Fifteen edits to a nanobody against a pyridoxamine 5'-phosphate oxidase domain

The target is the pyridoxamine 5'-phosphate oxidase N-terminal domain-containing protein from Oxalobacteraceae, and the binder is a nanobody, a single antibody domain that grips mainly with three loops called CDRs. Every structure and every effect on binding described here was computed, and none was measured in a laboratory.

Target sequence: MDFNFPDDGRIADFETLEQLFGKPVLTARQESDRLHARFRDFVEGAPFMILATTGANGLDASAKGDAGGFVRVLDDKTLLIPERGGNGRNDSVRNIVGDPRVALTFLIPGNNDLLRVNGRAFVSVAPDLLEQFDRLPRCVIVVSVDEVFSQCSRAVEQSKLWASNC

Starting binder sequence: QVQLQESGGGLVQPGGSLRLSCAASGSISSFLLMGWYRQPPGKQREWVATITRDGRTKYADSVKGRFAISRDNAKNTVYLQMNDLKPEDTAVYYCNALSEFRDSWGQGTQVTVSS

Computed backbone of the complex, before any changes:
Amino acid sequence: MDFNFPDDGRIADFETLEQLFGKPVLTARQESDRLHARFRDFVEGAPFMILATTGANGLDASAKGDAGGFVRVLDDKTLLIPERGGNGRNDSVRNIVGDPRVALTFLIPGNNDLLRVNGRAFVSVAPDLLEQFDRLPRCVIVVSVDEVFSQCSRAVEQSKLWASNC
Amino acid sequence: QVQLQESGGGLVQPGGSLRLSCAASGSISSFLLMGWYRQPPGKQREWVATITRDGRTKYADSVKGRFAISRDNAKNTVYLQMNDLKPEDTAVYYCNALSEFRDSWGQGTQVTVSS
């Protein structure tokens, strides 16, 4: 069977993509619709995460970090991200107000695993949410968890992300 | 709209106990948080206790060890058991519930601790 790639080199359909990579192998990623205990431990131990949001101004991926445990797991379907401001940019919260879809990636220094959470979020200043934090945030991003993925990341390992280099 | 109604307040001597109830007009199983606040005479409303959907609790330092929050989803009710009451616990106590869409409050019940 003869396979043809487009003259402009753009891959714009799955059939053409499969000429390059073959049919997808349905690789088992650990998937869950909630934060089981070990995922909760990962979130509560992570001092760093990337928050992806989307809105009228397009996509955003923002770094969030503090001492470990800054993201609180309220229950196995809900986590809380404190928003304290600080640099005058509020792209994440502005996006969430317009479009609730979010994706989170948690990282722990020294651990080559990643934890990813997809969900829907809203932004709140309700006092009962603010009181969940010892240092009061300006607002709270409340995430309803839809999907949880745990993966060993070759990118983290191969990049030597956690190597001491100075 | 879920409506909240507190009951169980009253007059009690120092060292006594009261149990407050917060009856909801509908299901409480979907609320993210339920809890209790209080407003002492002449002071601003302050947080007392919170309970999550899965039953985990958190307390203000001033009531830790003396108060216990609990929930009964079958009865759509949240409770505050108050033991070893002190004069400074005198306040109007408010039930609170948070959903994705709104923060709901009851009308309050008076608790007075006096000899």
């Amino acid at each position: 069977m003869d396979f043809n790639f487009p003259d402009d080199g753009r891959i714009a359909d799955f059939e053409t993509l499969e000429q390059l990579f073959g049919k997808p192998v349905l690789t088992a990623r650990q998937e869950s619709d909630r934060l089981h205990a070990r995922f909760r431990d990962f979130v509560e131990g992570a001092p760093f995460m990337i928050l992806a949001t989307t809105g009228a101004n397009g996509l955003d991926a923002s770094a969030k970090g503090d001492a470990g445990g800054f993201v609180r797991v309220l229950d196995d379907k809900t986590l809380l991200i404190p928003e304290r401001g600080g640099n005058g940019r509020n792209d994440s919260v502005r996006n969430i107000v317009g479009d609730p879809r979010v994706a989170l990636t948690f990282l722990i220094p020294g651990n080559n695993d990643l934890l990813r959470v997809n969900g829907r979020a809203f932004v709140s200043v309700a006092p009962d949410l603010l009181e969940q934090f010892d240092r009061l945030p300006r607002c709270v991003i409340v995430v309803s968890v839809d999907e949880v993925f745990s993966q060993c990341s070759r990118a983290v390992e191969q990049s030597k992300l956690w190597a001491s280099n100075c | 709209q879920v409506q909240l109604q507190e009951s169980g307040g009253g007059l009690v001597q120092p060292g006594g106990s009261l149990r407050l109830s917060c009856a909801a007009s509908g299901s409480i199983s979907s609320f993210l948080l339920m809890g209790w606040y209080r407003q002492p005479p002449g002071k601003q409303r302050e947080w007392v206790a919170t309970i999550t959907r899965d039953g985990r609790t958190k307390y203000a330092d001033s009531v830790k060890g003396r108060f216990a929050i609990s929930r009964d989803n079958a009865k759509n009710t949240v409770y505050l058991q108050m033991n070893d009451l002190k004069p400074e616990d005198t306040a109007v106590y408010y039930c609170n519930a948070l959903s994705e869409f709104r923060d709901s409050w009851g009308q309050g019940t008076q608790v007075t601790v006096s000899s």

Residues are numbered sequentially along each chain, so the binder's numbers may differ from standard antibody schemes. How does the starting design sit on the target? The modelling gives no trustworthy placement, so no contact can be assigned to any of its side chains. It is the first baseline. Each variant below is compared with the baseline of its moment, and replaces it only if it is predicted to bind better.

Problem: Thr52 is in CDR2 of the binder, a small side chain with a hydroxyl. The edit T52H puts a larger imidazole ring there. Choose one label for it: beneficial, detrimental or neutral.
Solution: Detrimental, by prediction. The baseline stays as it is. Neither version has a dependable pose, so contacts cannot explain the drop; the added bulk of histidine may be what this position tolerates poorly.

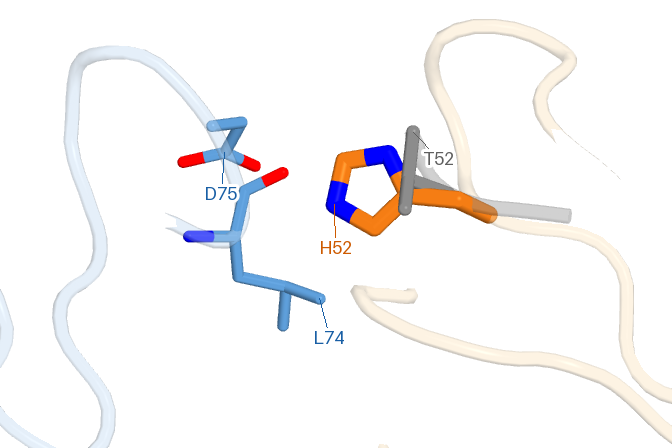
Close-up of T52H, with the old side chain gray, the new one orange, and target residues Leu74 and Asp75 blue. In every panel, a dashed line is a polar contact in that particular model; only those that persist from model to model count as bonds in the text.

Problem: Glu100 is in CDR3 and carries a negative charge. E100L swaps it for a greasy leucine. Does the edit improve binding to the target?
Solution: No, the variant is predicted to bind worse, and Glu100 stays. With no reliable placement before or after, the cause is open. Leucine gives up both charge and polarity, and either loss could matter.

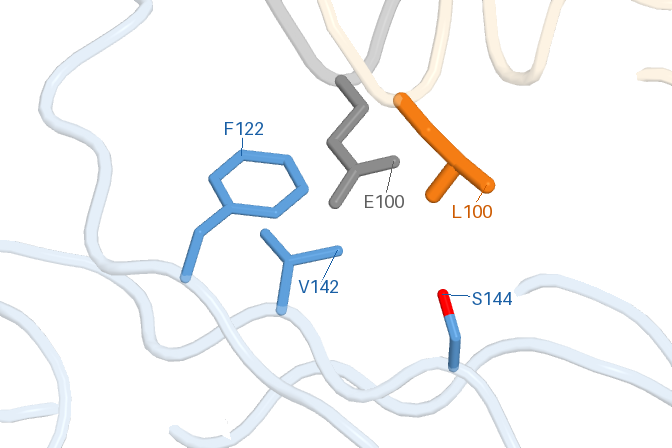
Close-up of E100L, with target residues Phe122, Val142 and Ser144.

Problem: Arg56, in CDR2, is long and positively charged. R56H replaces it with a shorter side chain that is mostly uncharged at neutral pH. Is that bad news for binding?
Solution: Yes, predicted binding suffers, and the baseline keeps Arg56. No contacts can be read on either side of the edit, but the loss of a full positive charge is a reasonable suspect.

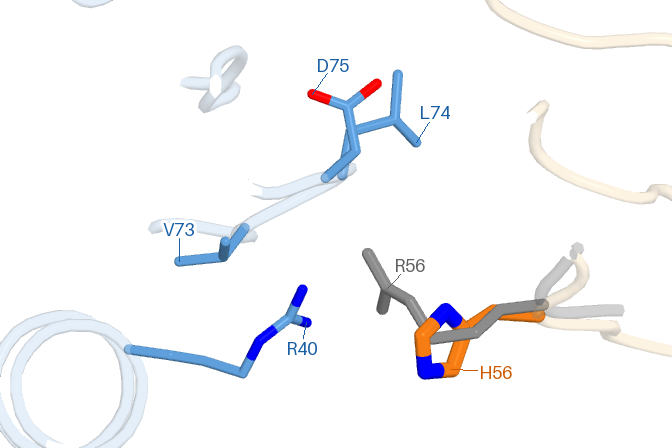
Close-up of R56H, with target residues Arg40, Val73, Leu74 and Asp75.

Problem: Leu98 is a greasy residue in CDR3. L98Y offers a larger aromatic ring that also carries a hydroxyl. Beneficial, detrimental or neutral?
Solution: Neutral, as far as the prediction can tell. The variant ranks about level with the baseline, which is kept. The pose is uncertain both ways; perhaps the gain in aromatic surface is offset by the added polar group.

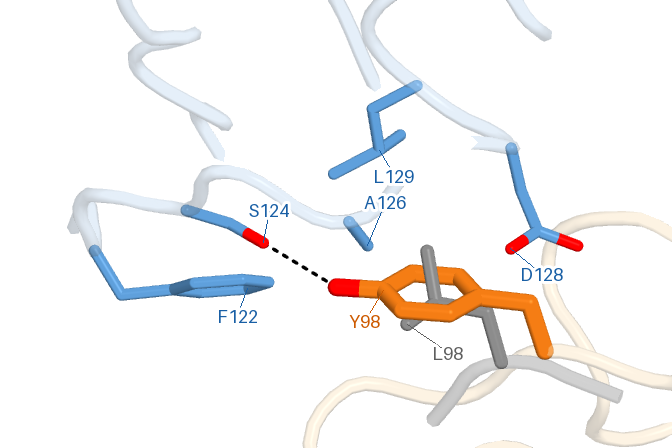
Close-up of L98Y, with target residues Phe122, Ser124, Ala126, Asp128 and Leu129.

Problem: Return to Arg56 in CDR2. R56D does not merely weaken the positive charge but reverses it. Does this edit improve binding?
Solution: No, binding is expected to get worse, and Arg56 stays again. There is still no pose to consult. Histidine and aspartate both remove arginine's full positive charge, and both are predicted to cost affinity, which fits a need for that charge here.

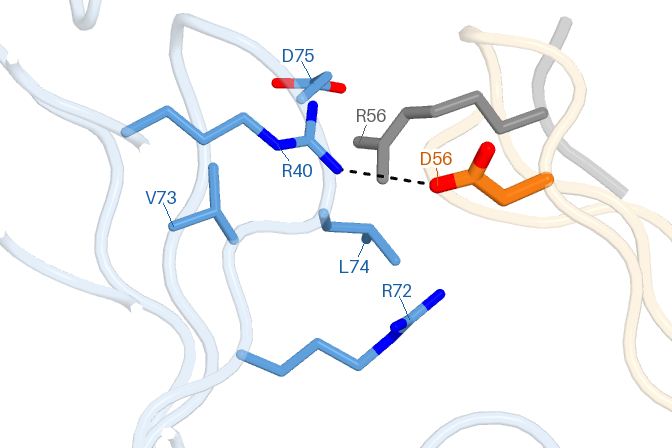
Close-up of R56D, with target residues Arg40, Arg72, Val73, Leu74 and Asp75.

Problem: Arg53 is another positive side chain in CDR2. R53H trades it for histidine. Is this one bad news?
Solution: Yes, the variant is predicted to be a weaker binder, so the baseline is unchanged. The contacts are unknown, but as at position 56, the edit gives up most of a positive charge.

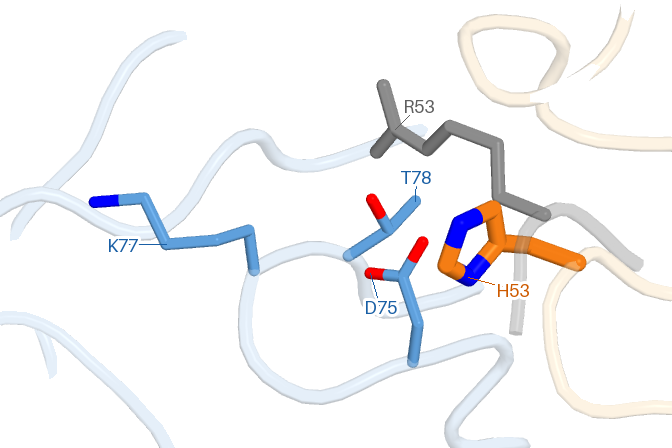
Close-up of R53H, with target residues Asp75, Lys77 and Thr78.

Problem: What if Arg53 becomes a side chain that is neutral but still polar and flexible? The edit is R53Q. Choose a label: beneficial, detrimental or neutral.
Solution: Detrimental, in the computed ranking, and Arg53 remains. Glutamine can still form hydrogen bonds, yet it does not make up for arginine. Again no contacts are available, but the shared feature of the two variants at this position is the lost charge.

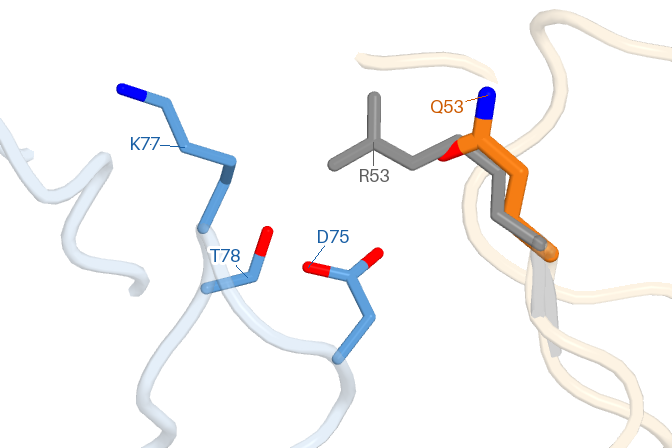
Close-up of R53Q, with target residues Asp75, Lys77 and Thr78.

Problem: Next door, Asp54 is a short, negatively charged residue in CDR2. D54H replaces it with a bulkier ring that has no negative charge. Does binding improve?
Solution: No, it is predicted to worsen, and the baseline keeps Asp54. Without a credible pose, size and charge cannot be separated, since the edit changes both.

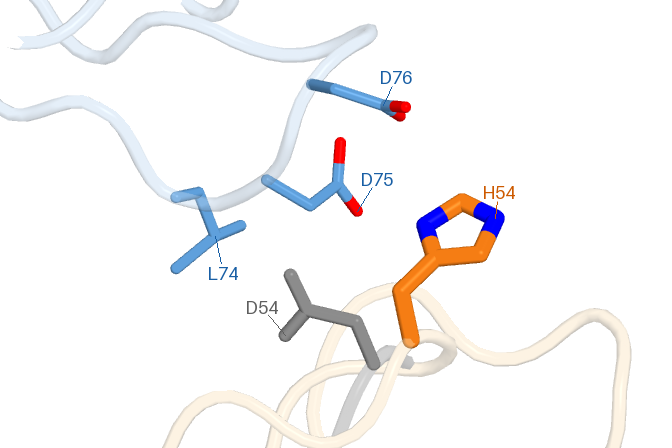
Close-up of D54H, with target residues Leu74, Asp75 and Asp76.

Problem: Thr52 comes up once more. T52S keeps the hydroxyl but removes a methyl group, making the side chain smaller. Good news or bad for binding?
Solution: Good news: binding is predicted to rise, and Ser52 enters the baseline. The model now settles on a placement, in which Ser52 hydrogen-bonds to the backbone of the target's Leu74 and rests against that residue. Thr52 had no readable contacts to compare. A small hydroxyl side chain plausibly fits close to the target where a larger one does not, in keeping with the poor showing of histidine.

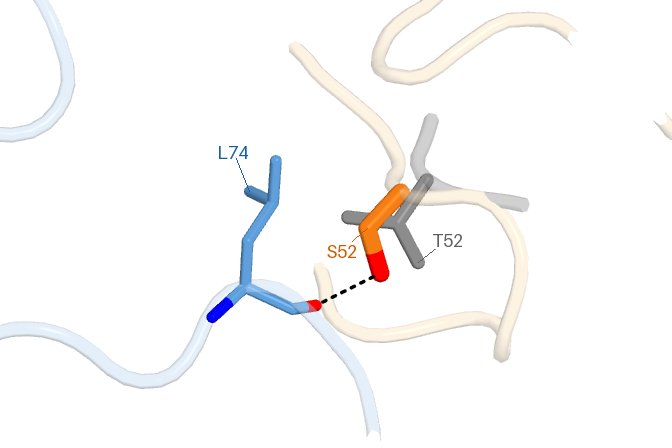
Close-up of T52S, with target residue Leu74.

Problem: With a pose in hand, Leu98 can be seen lying against the target's Ala126, Asp128 and Leu129. L98F puts a flat aromatic ring in its place. Beneficial, detrimental or neutral?
Solution: Beneficial, by prediction, and Phe98 joins the baseline. The ring touches the same three target residues, so the list of contacts does not account for the gain. A likely reason is that phenylalanine offers more greasy surface than leucine, without the hydroxyl of tyrosine.

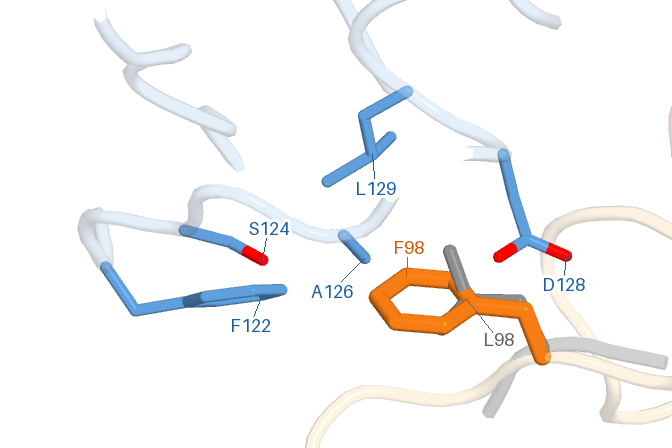
Close-up of L98F, with target residues Phe122, Ser124, Ala126, Asp128 and Leu129.

Problem: Is it enough to have any ring at position 98? F98H keeps an aromatic ring but makes it smaller and polar. Does it improve binding to the target?
Solution: No, it makes predicted binding much worse, and Phe98 stays. Phenylalanine's contacts with Ala126, Asp128 and Leu129 can no longer be relied on, because the confident placement itself disappears. The result suggests that greasy character matters here, not just aromaticity.

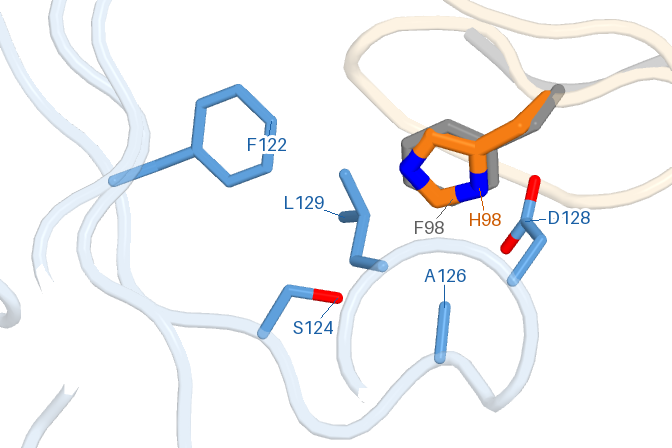
Close-up of F98H, with target residues Phe122, Ser124, Ala126, Asp128 and Leu129.

Problem: Asn96, at the start of CDR3, makes only marginal contact with the target's Asp128. N96R introduces a long, positive side chain facing that acid. Is it bad news for binding?
Solution: No, very good news: a large gain is predicted, and Arg96 is carried forward. It lies against Asp128 and forms a salt bridge with it, while the binder's Tyr37 gains a hydrogen bond to the same residue. The binder's Asp103 no longer sits near Asp128 as a like charge. One contact is given up, the salt bridge between the binder's Asp54 and the target's Arg40. Pairing opposite charges at Asp128 is the probable main benefit.

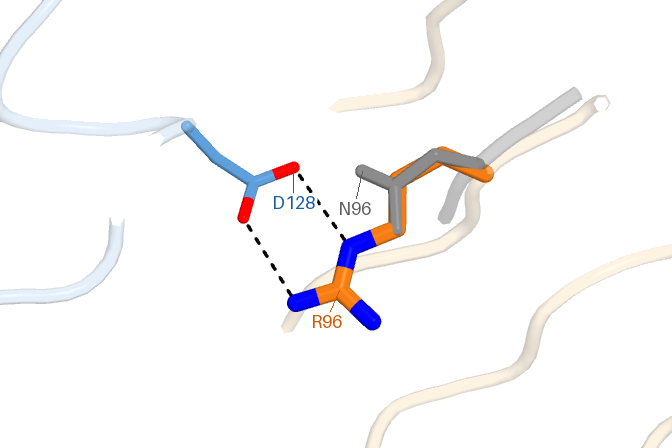
Close-up of N96R, with target residue Asp128.

Problem: Asp54 now rests against the target's Asp75 but no longer pairs with Arg40. D54E keeps the negative charge and lengthens the side chain. Choose a label: beneficial, detrimental or neutral.
Solution: Detrimental, the prediction says, and Asp54 stays. This is instructive, because Glu54 appears to gain: a salt bridge with Arg40 and a hydrogen bond to the backbone of Asp76, with the contact to Asp75 retained. However, its charge also comes close to the like charge of Asp76, and the binder's Thr50 loses its hydrogen bond to the target's Gln132. Those costs may outweigh the gains.

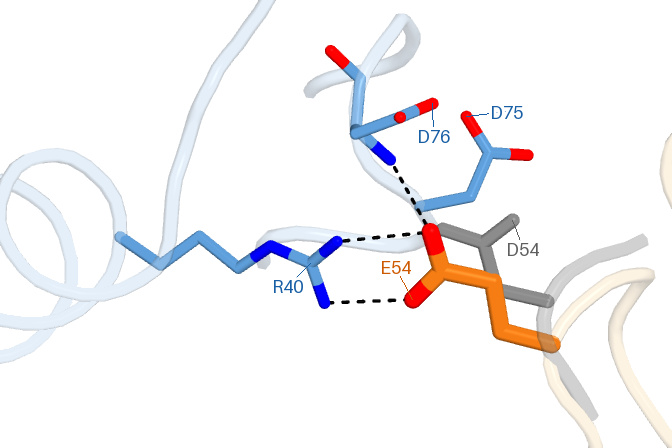
Close-up of D54E, with target residues Arg40, Asp75 and Asp76.

Problem: Lys58, at the end of CDR2, hydrogen-bonds to the backbone of the target's Glu131, lies along Glu131 and Gln132, and forms a salt bridge with Asp134. K58I replaces it with a greasy, uncharged side chain. Does binding improve?
Solution: No, it is predicted to fall sharply, and Lys58 is kept. The confident pose is lost as well. Isoleucine can supply neither the salt bridge nor the hydrogen bond, which is a plausible reason in so acidic a neighbourhood.

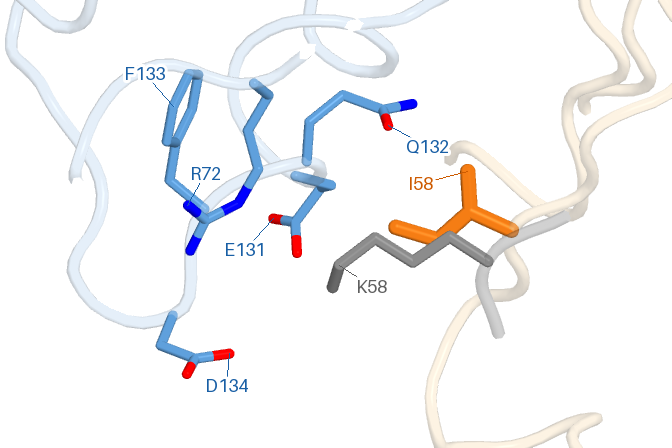
Close-up of K58I, with target residues Arg72, Glu131, Gln132, Phe133 and Asp134.

Problem: Thr50, in CDR2, hydrogen-bonds to the target's Gln132. T50S keeps the hydroxyl and trims a methyl group. Good or bad news?
Solution: Good news, with a predicted improvement, and Ser50 enters the baseline. The bond to Gln132 is kept, and the binder's Asp54 regains its salt bridge with Arg40. The smaller side chain may let the loop settle slightly differently, though the contacts do not prove it.

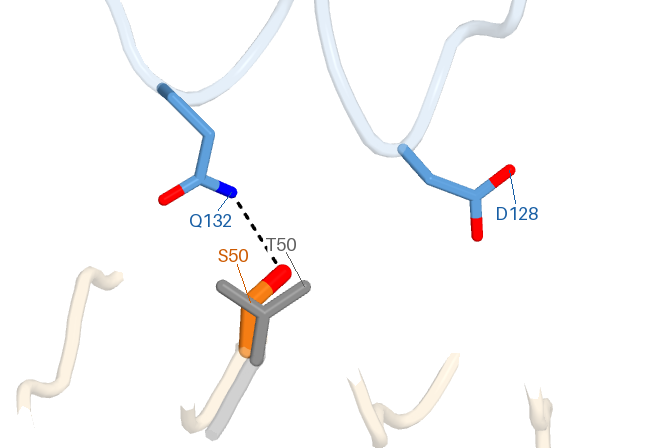
Close-up of T50S, with target residues Asp128 and Gln132.

The last baseline is therefore the best design overall. It carries T50S/T52S/N96R/L98F and is predicted to bind far better than the starting design, with a confident interface.

Final binder sequence: QVQLQESGGGLVQPGGSLRLSCAASGSISSFLLMGWYRQPPGKQREWVASISRDGRTKYADSVKGRFAISRDNAKNTVYLQMNDLKPEDTAVYYCRAFSEFRDSWGQGTQVTVSS

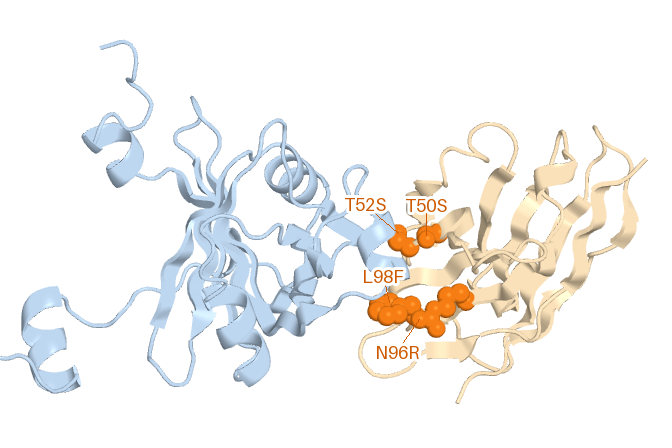
The whole final complex, with the target pale blue, the binder pale orange, and the side chains that differ from the start shown as orange spheres.

What does this target want from a binder? The predictions favor a positive side chain at 96 to pair with Asp128, the largest gain of a single edit here, and a greasy one at 98 against Ala126, Asp128 and Leu129, with phenylalanine preferred and histidine avoided. They favor small hydroxyl residues at 50 and 52, where serine reaches Gln132 and the backbone of Leu74 respectively, and they advise against bulk at 52.

They also favor keeping the CDR2 charges. In the final model Arg53 pairs with Asp75, Arg56 with Glu44 despite the nearby Arg40, and Lys58 with Asp134; every replacement tried at these three positions is predicted to hurt. Asp54 pairs with Arg40, and a longer acid is no substitute. Glu100 is best left alone, though its only modelled contact is with Phe122, so the reason is unclear. Above all, a new contact is no guarantee of a gain: D54E adds two favorable ones and is still predicted to lose.